Biochemist: The target is a polyhydroxyalkanoic acid system family protein from Gammaproteobacteria.

Target sequence: MADIQLSKSHQMTQQEARSKVDELTQQLETDLGLSTKWLDDNRLSFERSGAKGLITLQEQQVTVEVKLGFLLKAMKGTIEKELEKSLTQAFS

Starting nanobody, numbered sequentially: DVQLQESGGGLVQAGGSLRLSCAASGSLLSLYLVGWWRQAPGKEREFVARIARGRDTALADSVKGRFTISIDSAENTLALQMNRLKPEDTAVYYCFALGRGDYWGQGTQVTVSS

Backbone model:
Amino acid sequence: MADIQLSKSHQMTQQEARSKVDELTQQLETDLGLSTKWLDDNRLSFERSGAKGLITLQEQQVTVEVKLGFLLKAMKGTIEKELEKSLTQAFS
Amino acid sequence: DVQLQESGGGLVQAGGSLRLSCAASGSLLSLYLVGWWRQAPGKEREFVARIARGRDTALADSVKGRFTISIDSAENTLALQMNRLKPEDTAVYYCFALGRGDYWGQGTQVTVSS
Repeated sequence: MADIQLSKSHQMTQQEARSKVDELTQQLETDLGLSTKWLDDNRLSFERSGAKGLITLQEQQVTVEVKLGFLLKAMKGTIEKELEKSLTQAFS
Repeated sequence: DVQLQESGGGLVQAGGSLRLSCAASGSLLSLYLVGWWRQAPGKEREFVARIARGRDTALADSVKGRFTISIDSAENTLALQMNRLKPEDTAVYYCFALGRGDYWGQGTQVTVSS
């Protein structure tokens, strides 16, 4: 059960969308220390202390789900807002 | 890898003010988020205030209008100005930072007498 769930529409090919996910997650790895792993062609898992999540690519939509640990749940609104900004910049 | 050290706590009468400071071993401006949490006796830690990158601030509803959060970049310190203090503000106040990891200070006691 996710604490944060975000979706954005896109008009990219699957290859283009996957490249944007890599760019987004590389920035987050630098800033927040996330570890990332592609589970298959369309799903990327990510995690760090206190958070884990899944990015799912679909033909015209990208979905991000995040489960937060105890401390980060109290900052869910802040984290969700920052994540939505990043997702919009990557898939705008 | 980031060390946080709080100071400025103490005993104050209700209605009074205190200013807490948090010194960091690394640049506060390079962190994703810095802020303050507090823990009253017998309760869980609760969010007080934070600054995110881009100087976006937020405060808990219970302290809006009374507390102000700021960064002094010259001193590399995070501050919490607490005005119109109430007995329910009594707690240990912790400096918190979110970057490549979660970083916490040791806490500073604030006691507000009625």

All structures and outcomes here are computed predictions about the interface, not measurements.

What is the net effect on binding of mutating the binder's D to I at position 102?

Structural biologist: A predicted gain, making this the baseline. D102 forms a salt bridge with target R48, whereas isoleucine packs against target L71 and L72. Covering those leucines seems worth more than the charge pair. Among other shifts, binder R50 gains a salt bridge to target E82.

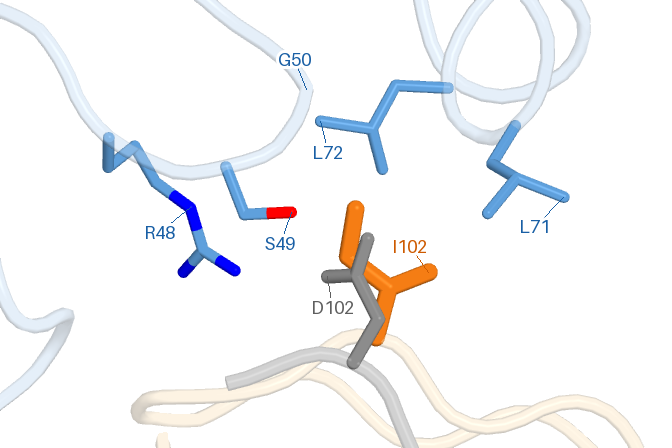
D to I at position 102 near target R48, L71 and L72, with the old side chain gray, the new orange and the target blue. Each close-up shows one of several predicted models, with close polar atoms joined by dashes; only those that persist from model to model count as bonds in the text.

Biochemist: How does G to N at position 99 affect the favourability of binding?

Structural biologist: It falls sharply in the prediction. Glycine's backbone hydrogen-bonds to target R48, but this candidate cannot be placed reliably, so contacts cannot explain the loss.

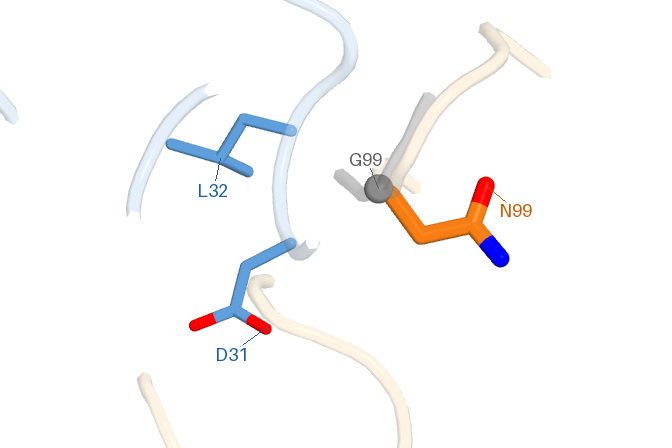
G to N at position 99, near target D31 and L32.

Biochemist: Would R to W at position 50, A to T at 52 and G to I at 99 compromise the hold?

Structural biologist: Yes, the modelled hold is far weaker. In the baseline, binder R50 pairs with target E82, which binder A52 grazes, and binder G99 bonds to target R48. No dependable pose remains, and no single mutation can be blamed.

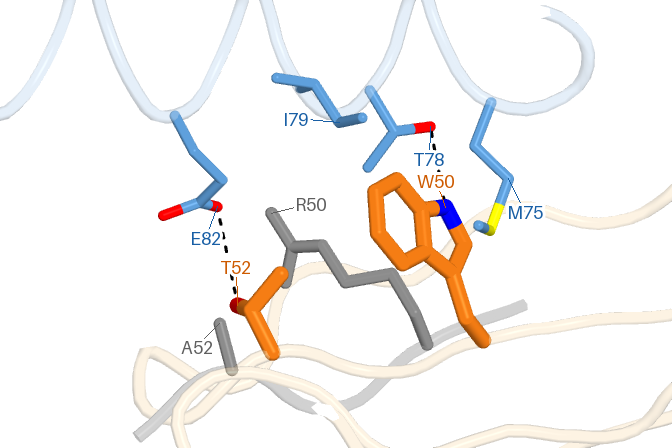
R to W at position 50 and A to T at 52, near target M75, T78 and E82.

Biochemist: What is the net effect of R to G at position 55?

Structural biologist: A large predicted loss, with placement uncertain. Binder R55 has no consistent target partner, so contacts don't explain it. Glycine might make CDR2 too flexible.

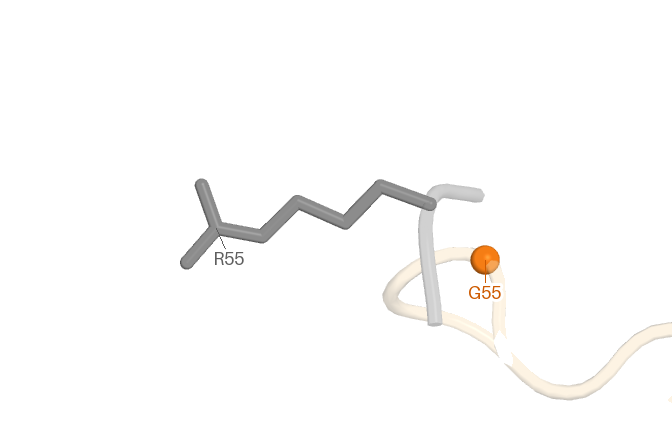
R to G at position 55, with no target residue close enough to show.

Biochemist: How does favourability respond to A to I at position 52, A to D at 58 and G to N at 99?

Structural biologist: It is predicted to rise, and all three enter the baseline. Binder I52 rests against target E82, which alanine only brushed. Position 58 gains a salt bridge to target K81, although binder R50 also sits near that like charge, and binder R53 loses a bridge to target E82. Binder N99 keeps the backbone bond to target R48. Credit cannot be divided, but asparagine fares badly alone, so context evidently matters.

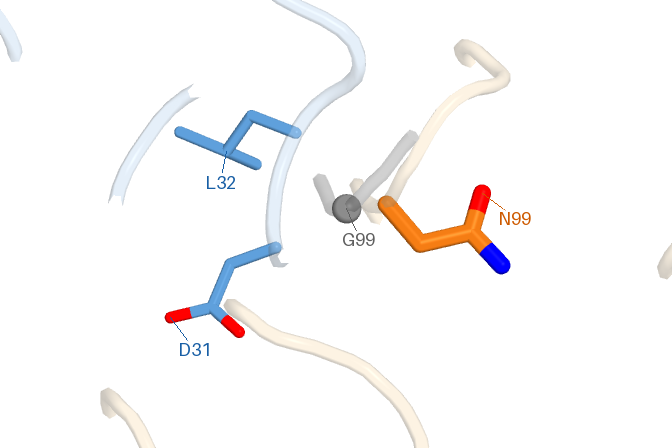
G to N at position 99 in the combined candidate, near target D31 and L32.

Biochemist: Would L to G at position 33 loosen the hold?

Structural biologist: Yes, severely, by prediction. Leucine lies against target M75, and with glycine no convincing pose emerges. Removing the side chain probably strips away needed hydrophobic contact.

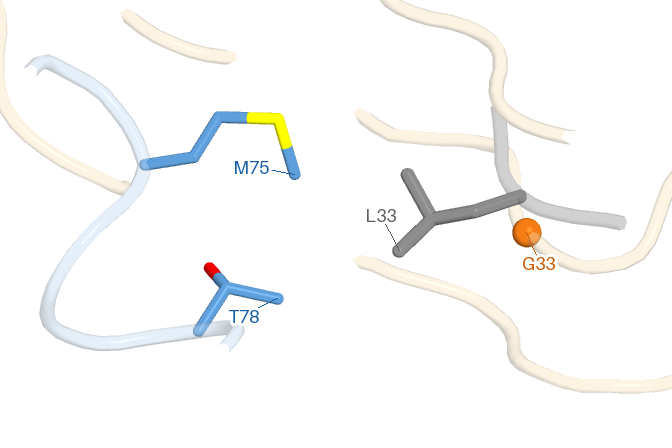
L to G at position 33, near target M75 and T78.

Biochemist: What does R to K at position 53 do to binding overall?

Structural biologist: Little change is predicted, so the baseline stands. Arginine has no steady partner in this baseline, and lysine, also positive, only skims target D31.

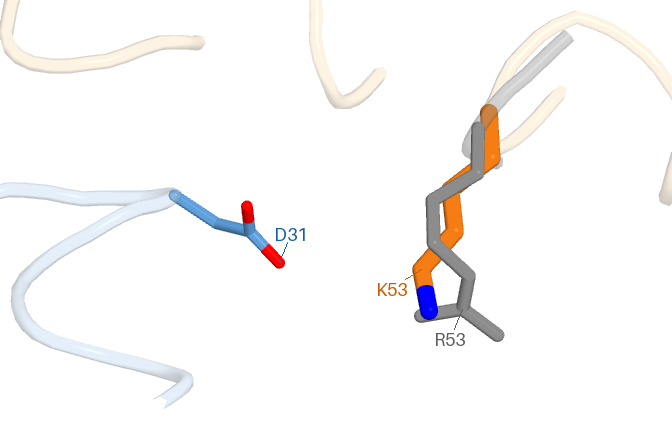
R to K at position 53, near target D31.

Biochemist: How is favourability affected by L to M at position 31?

Structural biologist: Computed favourability goes up, and methionine is kept. Neither side chain consistently touches the target, so the contacts leave this gain unexplained.

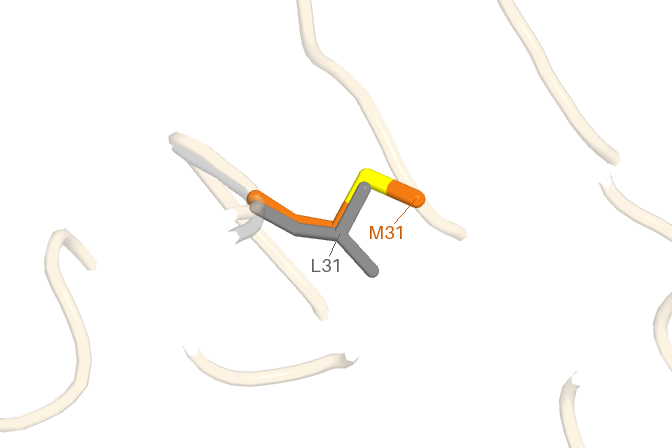
L to M at position 31, with no target residue close enough to show.

Biochemist: On this baseline, would R to K at position 53 compromise the hold?

Structural biologist: Unlikely; the predicted hold is about the same, and arginine stays. It now forms a salt bridge with target D31, which lysine hardly reaches, suggesting that this bridge contributes little.

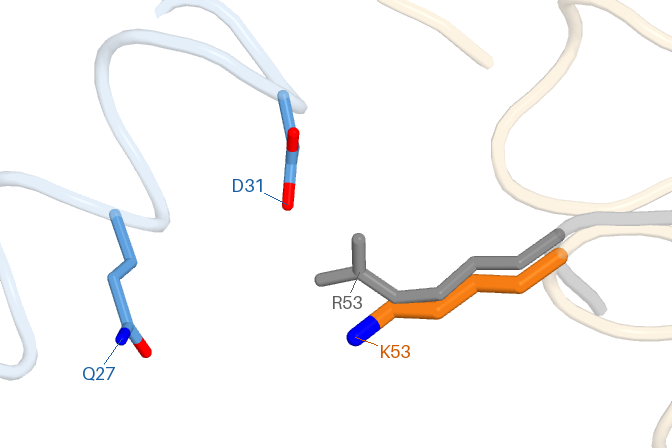
R to K at position 53, near target Q27 and D31.

Biochemist: What is the net effect of I to K at position 102?

Structural biologist: A large loss in predicted binding. Isoleucine covers target L71 and L72, while the lysine candidate has no reliable pose. A positive charge probably suits neither those leucines nor nearby target R48.

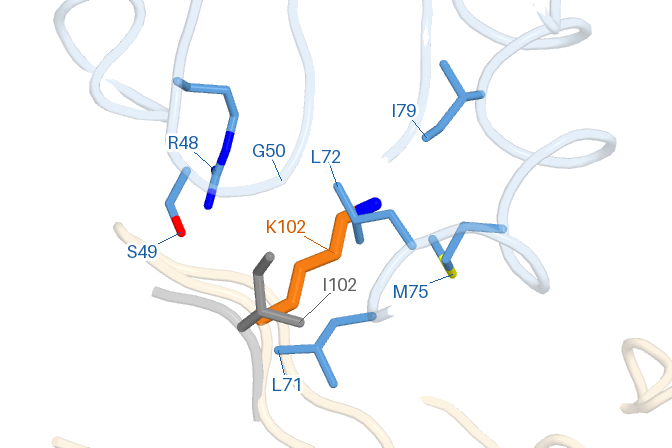
I to K at position 102, overlaid on the baseline pose near target R48, L71 and L72.

Biochemist: How does I to V at position 102 affect favourability?

Structural biologist: It goes down in the model, so isoleucine stays. Valine still meets target L71 and L72 but, being one carbon smaller, presumably fills the space less well.

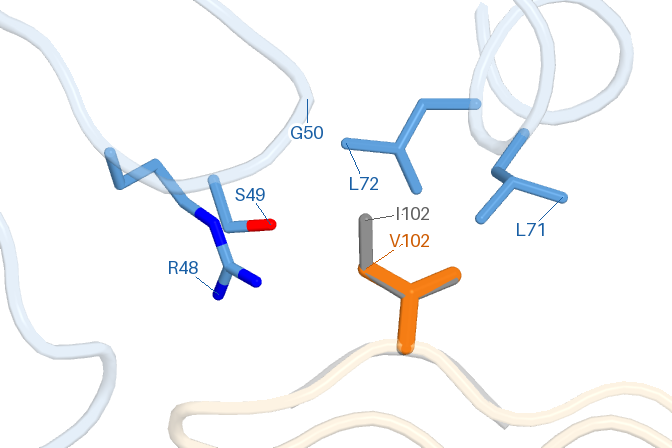
I to V at position 102, near target R48, L71 and L72.

Biochemist: Would R to Q at position 53 weaken the hold?

Structural biologist: It is expected to stay much the same, leaving the baseline unchanged. Neutral glutamine trades the salt bridge with target D31 for a glancing contact, again suggesting the charge is dispensable.

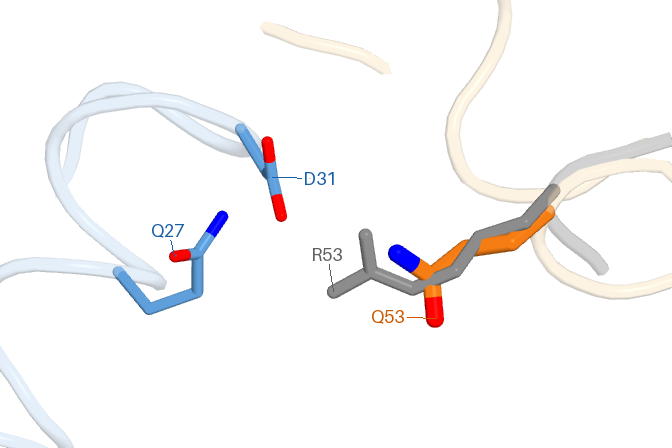
R to Q at position 53, near target Q27 and D31.

Biochemist: What is the net result of L to M at position 33?

Structural biologist: A predicted loss in binding. Methionine keeps leucine's contact with target M75 and adds target T78, yet touching more does not help. Leucine's branched, less flexible shape may fit better.

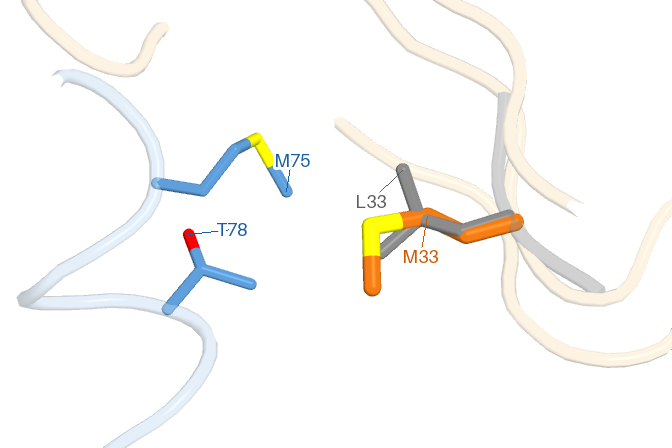
L to M at position 33, near target M75 and T78.

Biochemist: What happens to favourability with Y to K at position 32?

Structural biologist: It drops steeply in the prediction. Tyrosine lies against target D31 and L32, whereas lysine leaves the binder without a trustworthy placement. Any attraction to the aspartate apparently cannot replace the ring's broad surface.

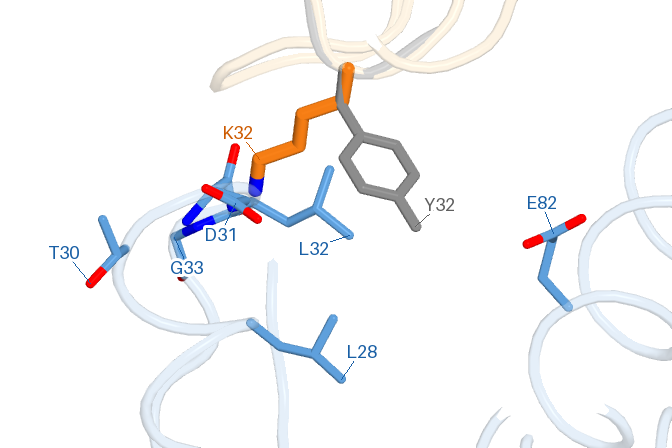
Y to K at position 32, overlaid on the baseline pose near target D31, L32 and E82.

Biochemist: Would I to F at position 52, D to E at 58 and N to G at 99 compromise the hold?

Structural biologist: Yes, the predicted hold weakens, so none is kept. The respective contacts with target E82, K81 and R48 persist, but the longer binder E58 nears the like charge of target E82. Binder R50 gains a bridge to that glutamate while approaching positive target K85. Repulsion may contribute, though the mutations' effects cannot be separated.

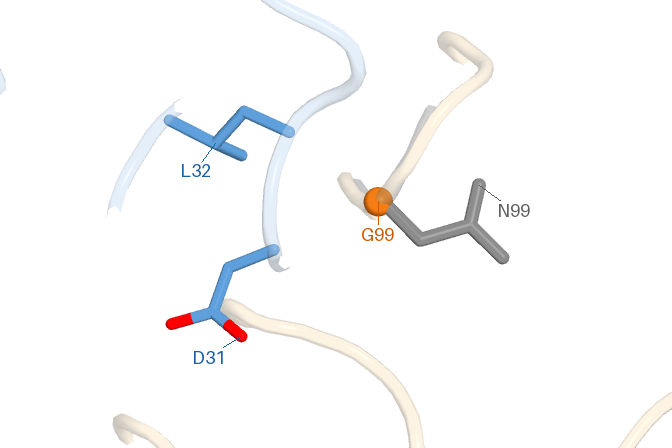
N to G at position 99, near target D31 and L32.

Biochemist: What is the net effect of Y to I at position 32?

Structural biologist: A large predicted loss. Tyrosine's packing against target D31 and L32 gives way to an uncertain pose. Since both lysine and isoleucine fare badly, tyrosine's ring or hydroxyl probably supplies something that hydrophobicity alone cannot.

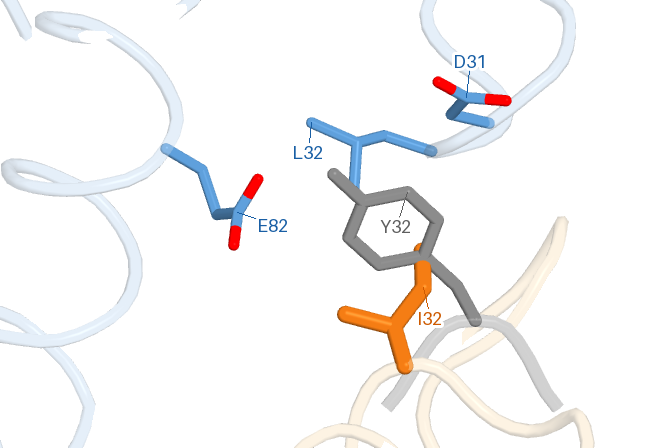
Y to I at position 32, near target D31, L32 and E82.

Biochemist: Which candidate comes out best overall?

Structural biologist: The one carrying L to M at position 31, A to I at 52, A to D at 58, G to N at 99 and D to I at 102. It is predicted to bind far better than the start, with a confidently modelled interface.

Final sequence: DVQLQESGGGLVQAGGSLRLSCAASGSLLSMYLVGWWRQAPGKEREFVARIIRGRDTDLADSVKGRFTISIDSAENTLALQMNRLKPEDTAVYYCFALNRGIYWGQGTQVTVSS

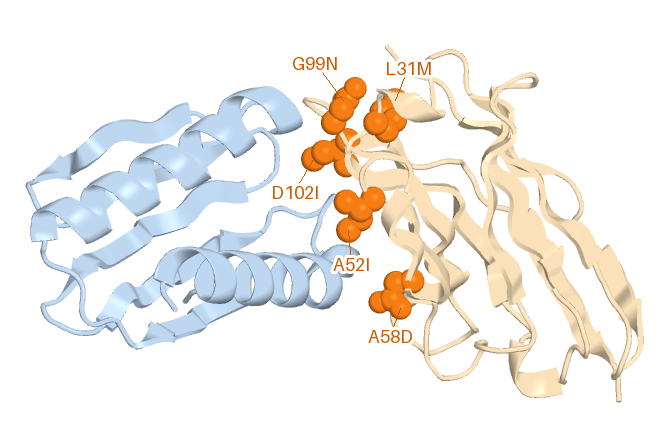
The final complex, with the target pale blue, the binder pale orange and the mutated side chains as orange spheres.

Biochemist: So what does this target want from a binder?

Structural biologist: The predictions favour well-fitted nonpolar cover for target L32, L71, L72 and M75. On the binder, that means tyrosine at 32, leucine at 33 and isoleucine at 102, alongside W37, F96 and L98, which go untested.

Around that core, the favoured design has backbone hydrogen bonds from binder N99 and R100 to target R48, and a hydrogen bond from binder R50 to target T78. Binder I52 against target E82 and binder D58 opposite target K81 are supported only as a set with N99. Methionine at binder position 31 helps without steady contact, and position 53 accepts arginine, lysine or glutamine.

In the binder, the predictions argue against charged or smaller side chains at 102, lysine or isoleucine at 32, glycine or methionine at 33, glycine at 55, and asparagine at 99 without its companion mutations.